# Nanobody design against a CinA family protein from Actinomycetes

Target sequence: MTQAAELVAALRQCGLTVAVAESLTGGLLASAFVDVPGASEVFAGGIVAYQTAHKIRQLGVPAEVIERHSVVDARVAVHMALGVRERFGTDIGLSTTGVAGPDAVGDHPVGTVFVGISAHDVTRALPLQLSGSRHAIRIETVDAALSGLVAILGEQI

Starting nanobody, numbered sequentially along the chain: QVQLVESGGGLVQAGGSLRLSCAASGFKSSTDDFHWYRQAPGKEREWVAAIEGEEEDTHYADSVKGRFTISRDNAKNTVYLQMNSLKPEDTAVYYCNVFAADKRGFFYFYWGQGTQVTVSS

Modelled complex:
């Protein structure tokens, strides 16, 4: 049983729904949910907000936050997660942003990643420092987002 | 056990003023970022203002620049939003928000419950 299948089962058991906002993962996170038969009961959809303008326009990330902190920042990840949650009307929003490489972005080295998770009255970002190829970083980000949400569901908050 | 409690909302005529307060407890740092957001009925939540870091750098949405002022009192752990020249389109529930890191290095948004501001024409 895959990590995604375990997460879908947990969400179904809890009666919770999720939407995703993706930058560096480019649709891989959404695909991980869709790979699970029956995912439509819990997975509402998502937005690939790859360009900066679409993080602002589609997800409501404040332009001033991006201007002050860049798109590679915990604040952007939390705003993306909150925005997609609100946009889709789901219980949970899950987001990814970061540097897959091969080049750094500003002062942020390759592998700098933030996963945003918005659930209940708490929105958080998990900072990651990943290594490997562009594709390996994107895959590891998906794994971290799924495992991060599983961990959140196991907490009493 | 972070808590944010907003107060100071109410009914006011257009052109009037209100001062919102956000009292914070349960977290440690004067370097945290505080924000005000608002949400009108049937609309998405909108960012309004921020006060960031120890330098207390302030930032405003274009729709409120020159009319609203954010400030903080670190001794009282309270953030304020002074709202002048209020317009009917400022009618919304106003939410205080803090962005803070915990000891594990995770970053959190914490939200208050909101306070209603109604501006009558």
């Amino acid at each position: 049983m895959t990590q995604a299948a375990e997460l879908v089962a947990a969400l179904r058991q809890c009666g919770l729904t999720v939407a995703v906002a993706e930058s560096l993962t480019g649709g891989l996170l959404a695909s991980a949910f869709v790979d699970v038969p029956g995912a439509s009961e819990v997975f509402a959809g998502g937005i690939v907000a790859y360009q900066t303008a679409h993080k602002i326009r589609q997800l409501g990330v404040p332009a001033e936050v991006i201007e002050r902190h860049s798109v590679v920042d915990a604040r952007v990840a939390v705003h993306m997660a909150l925005g997609v949650r609100e946009r889709f009307g789901t219980d949970i929003g899950l987001s990814t942003t970061g540097v897959a490489g091969p080049d750094a972005v500003g002062d942020h080295p390759v592998g700098t990643v933030f996963v945003g998770i918005s659930a209940h009255d708490v929105t958080r970002a998990l900072p990651l420092q990943l290594s490997g190829s562009r594709h390996a970083i994107r895959i590891e980000t998906v794994d971290a987002a799924l495992s991060g949400l599983v961990a959140i569901l196991g907490e009493q908050i | 056990q972070v808590q944010l409690v907003e107060s100071g909302g109410g009914l006011v005529q257009a052109g009037g003023s209100l001062r919102l307060s956000c009292a914070a407890s349960g977290f440690k740092s004067s370097t945290d970022d505080f924000h005000w957001y608002r949400q009108a009925p049937g609309k998405e939540r909108e960012w309004v203002a921020a006060i960031e870091g120890e330098e207390e750098d302030t930032h405003y949405a274009d729709s409120v620049k020159g009319r609203f002022t954010i400030s903080r009192d670190n001794a009282k752990n309270t953030v304020y939003l002074q709202m002048n020249s209020l317009k009917p389109e400022d009618t919304a529930v106003y939410y205080c928000n803090v962005f803070a890191a915990d000891k594990r290095g995770f970053f959190y948004f914490y939200w208050g419950q909101g306070t209603q501001v109604t501006v009558s024409s």

All structures and binding effects here were predicted from computer models of the interface, not measured.

## 1. Y108F

After Y108F, the binder was predicted to hold the target about as tightly as the parent, here the starting design. In CDR3, Y108 had rested against target strand residues V122 and R124. Phenylalanine only grazed these and T123, while binder Y110 picked up target D121. The hydroxyl appeared dispensable, but the swap was not kept.

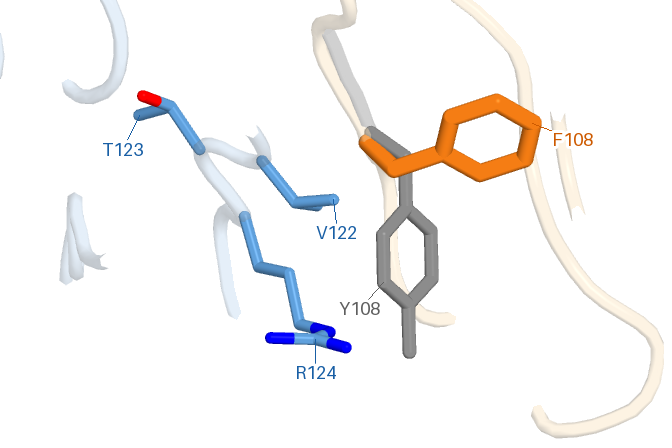
Y108F beside target V122, T123 and R124, with the old side chain gray, the new one orange and target residues blue. Here and below, any dashes link polar atoms that lie close in one sampled model; the discussion ignores those that don't recur across predictions.

## 2. F106E and Y108F

Introducing F106E with Y108F gave a predicted improvement in binding. Glutamate kept the contact that F106 had made with target L126, and F108 again only brushed the strand. Since Y108F alone had been neutral, the gain probably came from F106E. The contacts did not show why, though an acid may suit a site near target R124. This variant became the parent.

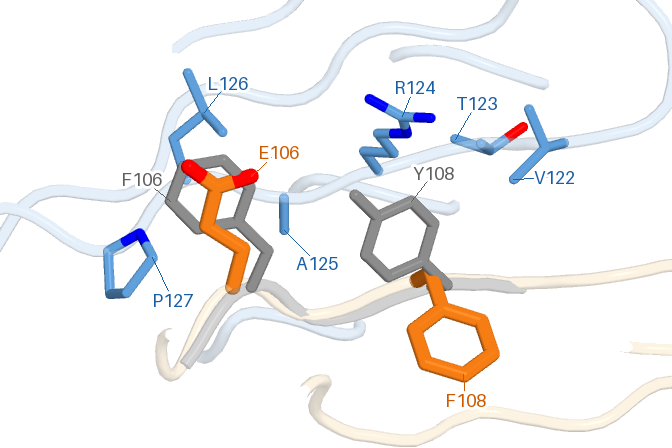
F106E and Y108F along target residues V122 to P127.

## 3. F99T and G105L

With F99T and G105L, predicted affinity fell far below the parent's. In CDR3, F99 had lain against target helix residues A74 and R75, and G105 had just reached target P127. The variant could not be placed reliably on the target. Threonine may have covered too little of the helix, or leucine may have strained the loop at a flexible glycine. Both were dropped.

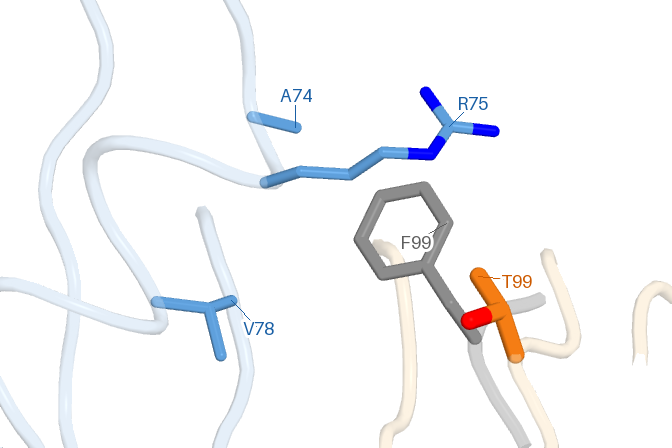
F99T near target A74, R75 and V78.

## 4. F109Y and Y110W

F109Y and Y110W on the binder sent predicted binding down. F109 had sat against target V78, H79 and T123, with a backbone hydrogen bond to T123, while Y110 had touched target V122. No dependable binding geometry emerged. A hydroxyl in a largely nonpolar site or a bulkier ring beside it could have been responsible, and the parent stood.

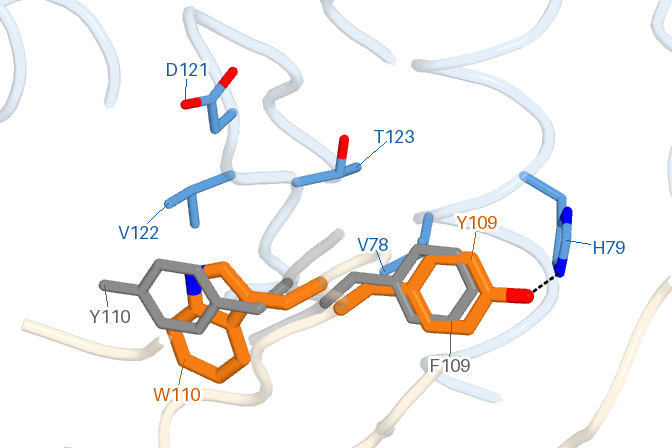
F109Y and Y110W near target V78, H79 and D121 to T123.

## 5. F99N and F109L

After F99N and F109L, the binder was expected to hold on far more loosely than the parent. The two phenylalanines had covered the target helix at A74, R75, V78 and H79. Replacing both with smaller side chains plausibly removed too much of that cover, although the modelled complex was too uncertain to show it. Neither swap was kept.

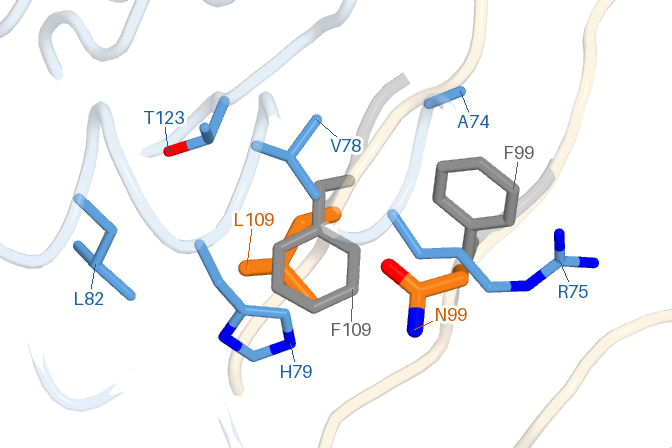
F99N and F109L facing target A74, R75, V78, H79, L82 and T123.

## 6. D33E and F99L

Introducing D33E and F99L brought a decline in predicted binding. In CDR1, D33 had formed a salt bridge with target R75, and the longer glutamate reached target R68 as well. Leucine at 99 kept R75 but lost target A74. Elsewhere, binder R45 paired with target E86, and binder F108 settled against target R124. The added charge pairs did not make a better interface, perhaps because the ring at 99 mattered more. The parent stayed.

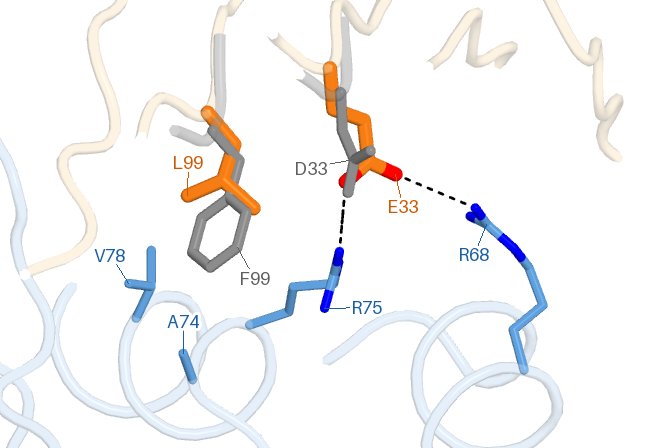
D33E and F99L near target R68, A74, R75 and V78.

## 7. F107L

With F107L alone, predicted affinity was diminished relative to the parent. F107 in CDR3 had contacted target A74 and P127, and its backbone had hydrogen-bonded to target A125. The leucine variant had no trustworthy placement. In this setting the smaller side chain may have left a gap between the target's helix and strand. The variant was set aside.

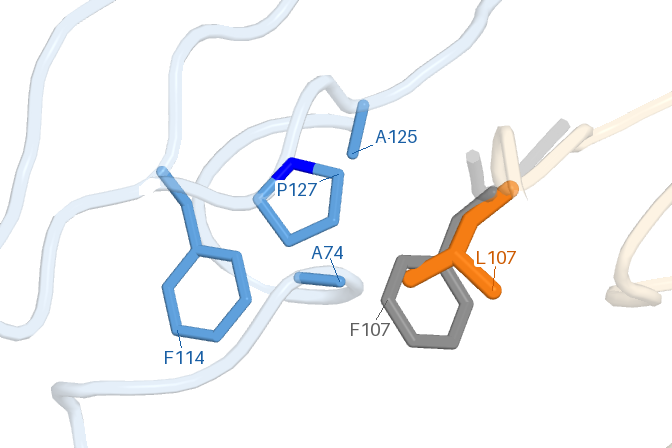
F107L among target A74, F114, A125 and P127.

## 8. F99Y and F107L

F99Y and F107L together sent predicted binding sharply up. Tyrosine at 99 gave up target A74, stayed against R75 and added a hydrogen bond to H79. Leucine at 107 left target P127 for A74 and R75, keeping the backbone bond to A125. Binder F108 now lay against target V122 and R124. This outweighed the loss of hydrogen bonds from binder Y37 to target H79 and from binder E52 to target H69, and of binder Y110's contact with target V122.

Because F107L alone had hurt, the tyrosine probably either drove the gain or made leucine a good fit. F99Y was never tested alone. The pair was carried forward as the new parent.

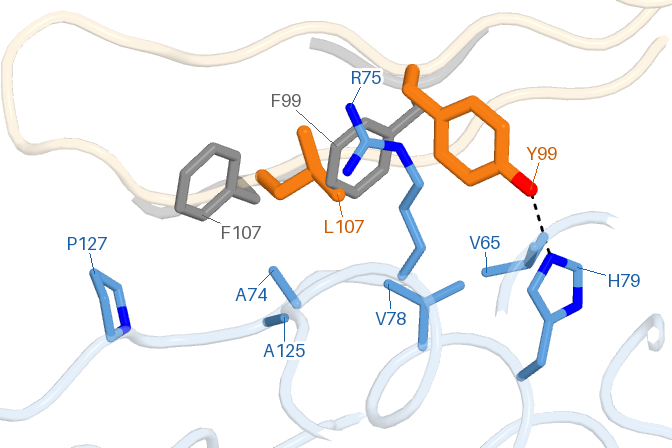
F99Y and F107L near target A74, R75, H79, A125 and P127.

## 9. D33A and F109P

After D33A and F109P, the modelled binder gripped the target far more loosely than the parent, and its position was unclear. Alanine could not preserve the salt bridge to target R75. Proline removed the ring that had covered target V78, H79 and L82, and it lacks the backbone NH used in strand pairing, here with target T123. Either change could have contributed, and both were discarded.

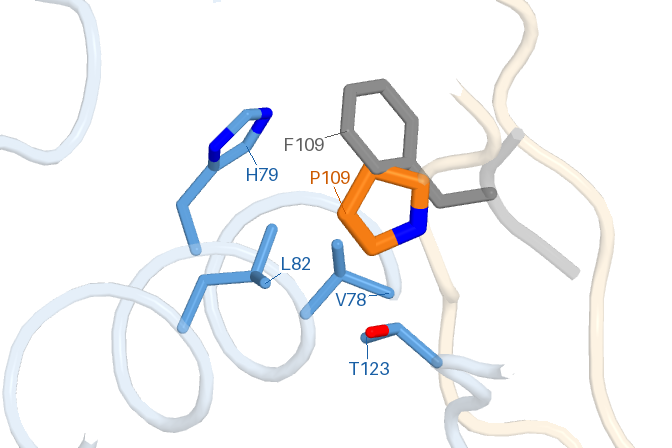
F109P near target V78, H79, L82 and T123, with the variant laid onto the earlier design's pose.

## 10. D33Y and R104H

Introducing D33Y and R104H produced a steep decline in predicted binding, with no convincing complex. Binder R104, in CDR3, had made no lasting contact with the target, whereas D33 had paired with target R75. A bulky, uncharged ring beside that arginine was the more obvious suspect, though an effect of histidine on the loop could not be excluded. The parent was unchanged.

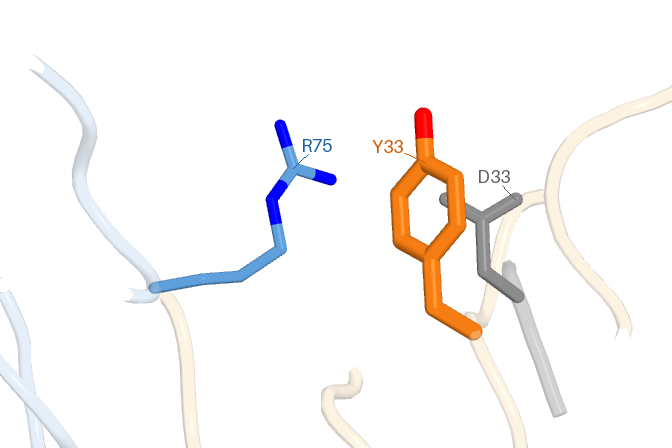
D33Y beside target R75.

## 11. D33S and L107V

With D33S and L107V, predicted affinity stayed near the parent's. Serine lost the salt bridge to target R75 and found no stable replacement. Valine also lost R75 but kept target A74 and the backbone bond to A125. Meanwhile, binder Y99 closed against target H79, and binder Y110 regained target V122, possibly compensating. The salt bridge thus seemed expendable here, suggesting that its loss alone did not explain the D33A and D33Y variants. These swaps were not adopted.

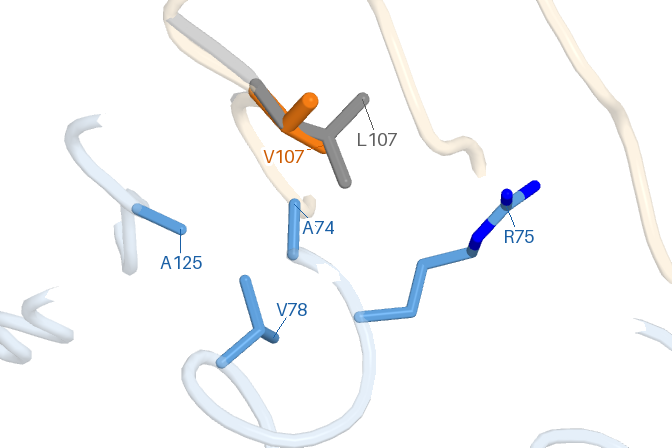
L107V near target A74, R75, V78 and A125.

## 12. Y99D and F109M

Y99D and F109M on the binder left predicted binding flat. Aspartate traded tyrosine's contact with target R75 and hydrogen bond to H79 for a salt bridge to R75. Methionine kept target V78, H79 and L82 and the backbone bond to T123, and also nestled against T123. Binder H59 in CDR2 lost its hydrogen bond to target R68. The swaps could each have been neutral or could have cancelled out, and the parent remained.

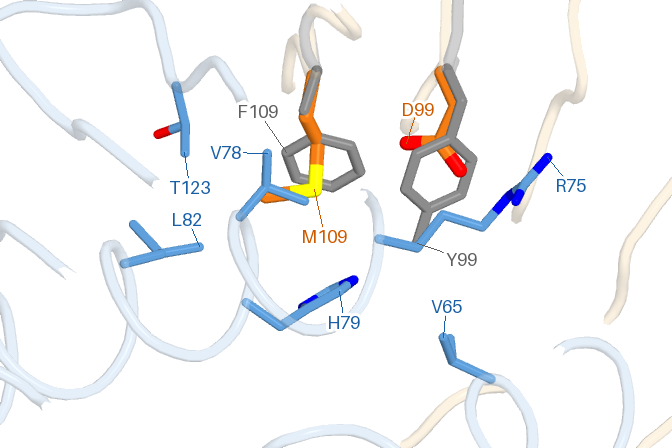
Y99D and F109M near target R75, V78, H79, L82 and T123.

## 13. Y99N and G105S

After Y99N and G105S, the binder was predicted to hold on much more loosely than the parent, without a well-defined pose. Asparagine offered neither tyrosine's broad surface and reach toward target H79 nor aspartate's charge for target R75. Serine may also have disturbed the loop at G105, near target P127. The two effects could not be separated, and neither swap was retained.

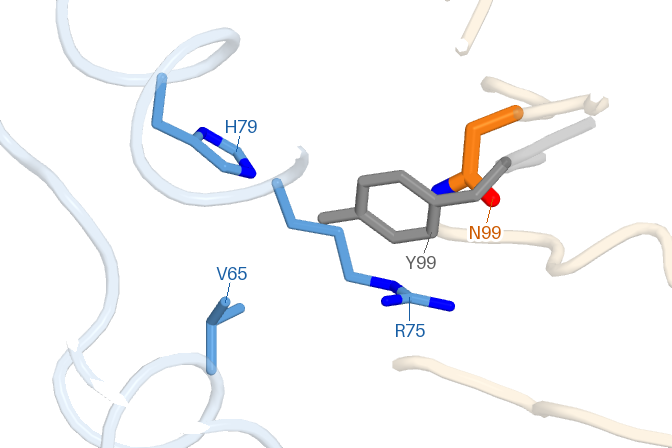
Y99N near target V65, R75 and H79.

## 14. Y99P

Introducing Y99P by itself caused a large decline in predicted binding, and the model found no credible arrangement of the complex. Proline could not reproduce tyrosine's contact with target R75 or its hydrogen bond to H79, and it may also have distorted the base of CDR3. This isolated position 99 as a sensitive site. The tyrosine stayed.

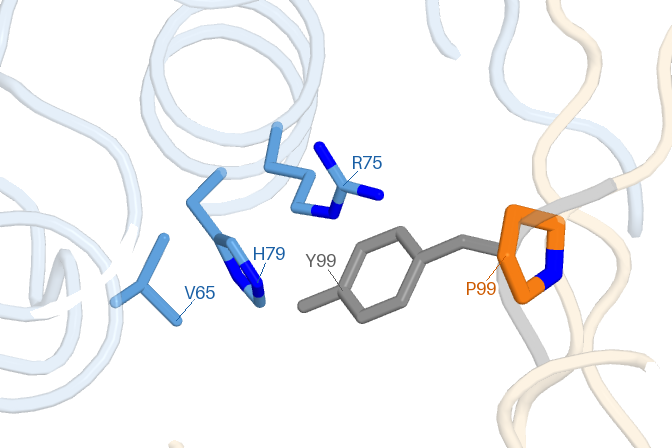
Y99P near target V65, R75 and H79.

## 15. Y99E and L107I

With Y99E and L107I, computed affinity was greatly diminished. Glutamate formed a salt bridge with target R75 but lost the bond to H79. Isoleucine kept the backbone bond to target A125 while losing contact with A74 and R75. Binder F109 shifted from target H79 and L82 toward R75, and binder H59 lost its hydrogen bond to target R68.

New contacts, from binder Y37 to target H79 and binder R45 to target L82, did not make up the difference. Charge pairing apparently could not rescue a poorer fit along the helix. The variant was dropped.

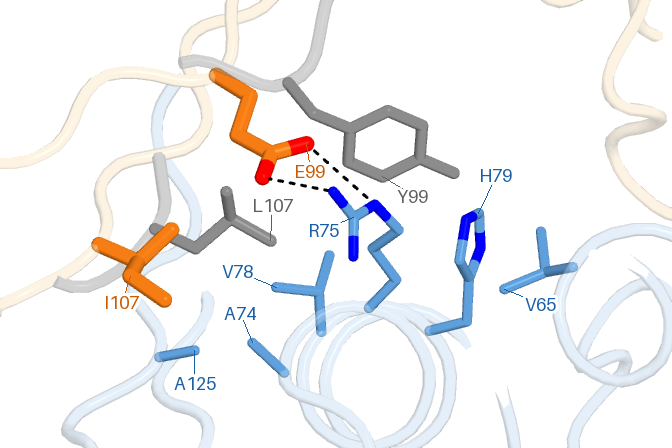
Y99E and L107I near target A74, R75, V78, H79 and A125.

## 16. F109M

F109M alone moved predicted binding up from the parent. Like phenylalanine, methionine contacted target V78, H79 and L82 and kept the backbone bond to T123. Binder Y99 additionally settled against target H79, so the flexible side chain may have let the two share the helix more closely. This also implied that Y99D had offset methionine's benefit in variant 12. The swap was kept.

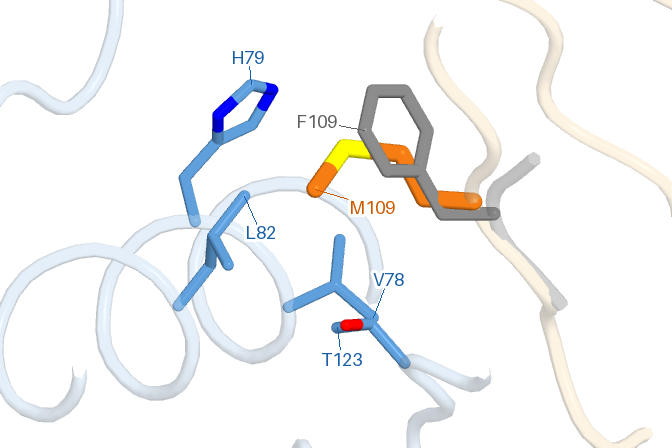
F109M against target V78, H79, L82 and T123.

## The best design and what the target favors

Variant 16 was the best overall, carrying F99Y, F106E, F107L, Y108F and F109M. It was predicted to bind far better than the starting design, with a confidently modelled interface.

Final sequence: QVQLVESGGGLVQAGGSLRLSCAASGFKSSTDDFHWYRQAPGKEREWVAAIEGEEEDTHYADSVKGRFTISRDNAKNTVYLQMNSLKPEDTAVYYCNVYAADKRGELFMYWGQGTQVTVSS

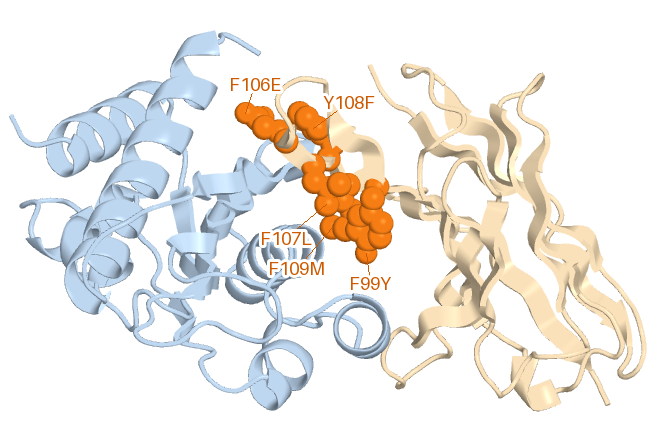
The whole final complex, with the target pale blue, the binder pale orange and side chains that differ from the start as orange spheres.

The predictions favored a CDR3 that paired with the target strand, through backbone bonds from binder 107 to A125 and binder 109 to T123, while covering the helix from A74 to L82. Tyrosine did best at binder 99, lying against target R75 and H79 and hydrogen-bonding to the latter. Flexible, nonpolar methionine was preferred at 109. Leucine suited 107 alongside Y99, though not alongside F99, and valine was tolerated in one pairing. Either phenylalanine or tyrosine served at 108.

Acids complemented the target's arginines. In the final model, binder E106 formed a salt bridge with target R124, which may explain its earlier benefit, although binder R104 brought a like charge close by. Binder D33 paired with target R75 but appeared replaceable by serine. Binder E52 and H59 engaged target R68, and framework Y37 and W47 met the target around P62 and E64.

The predictions argued against proline at binder 99, and against trading its tyrosine for a salt bridge. Variants with threonine or asparagine at 99, a replacement for G105, tyrosine at 33, isoleucine at 107, or proline, leucine or tyrosine at 109 also fared poorly, but each carried another swap, so those warnings are less certain.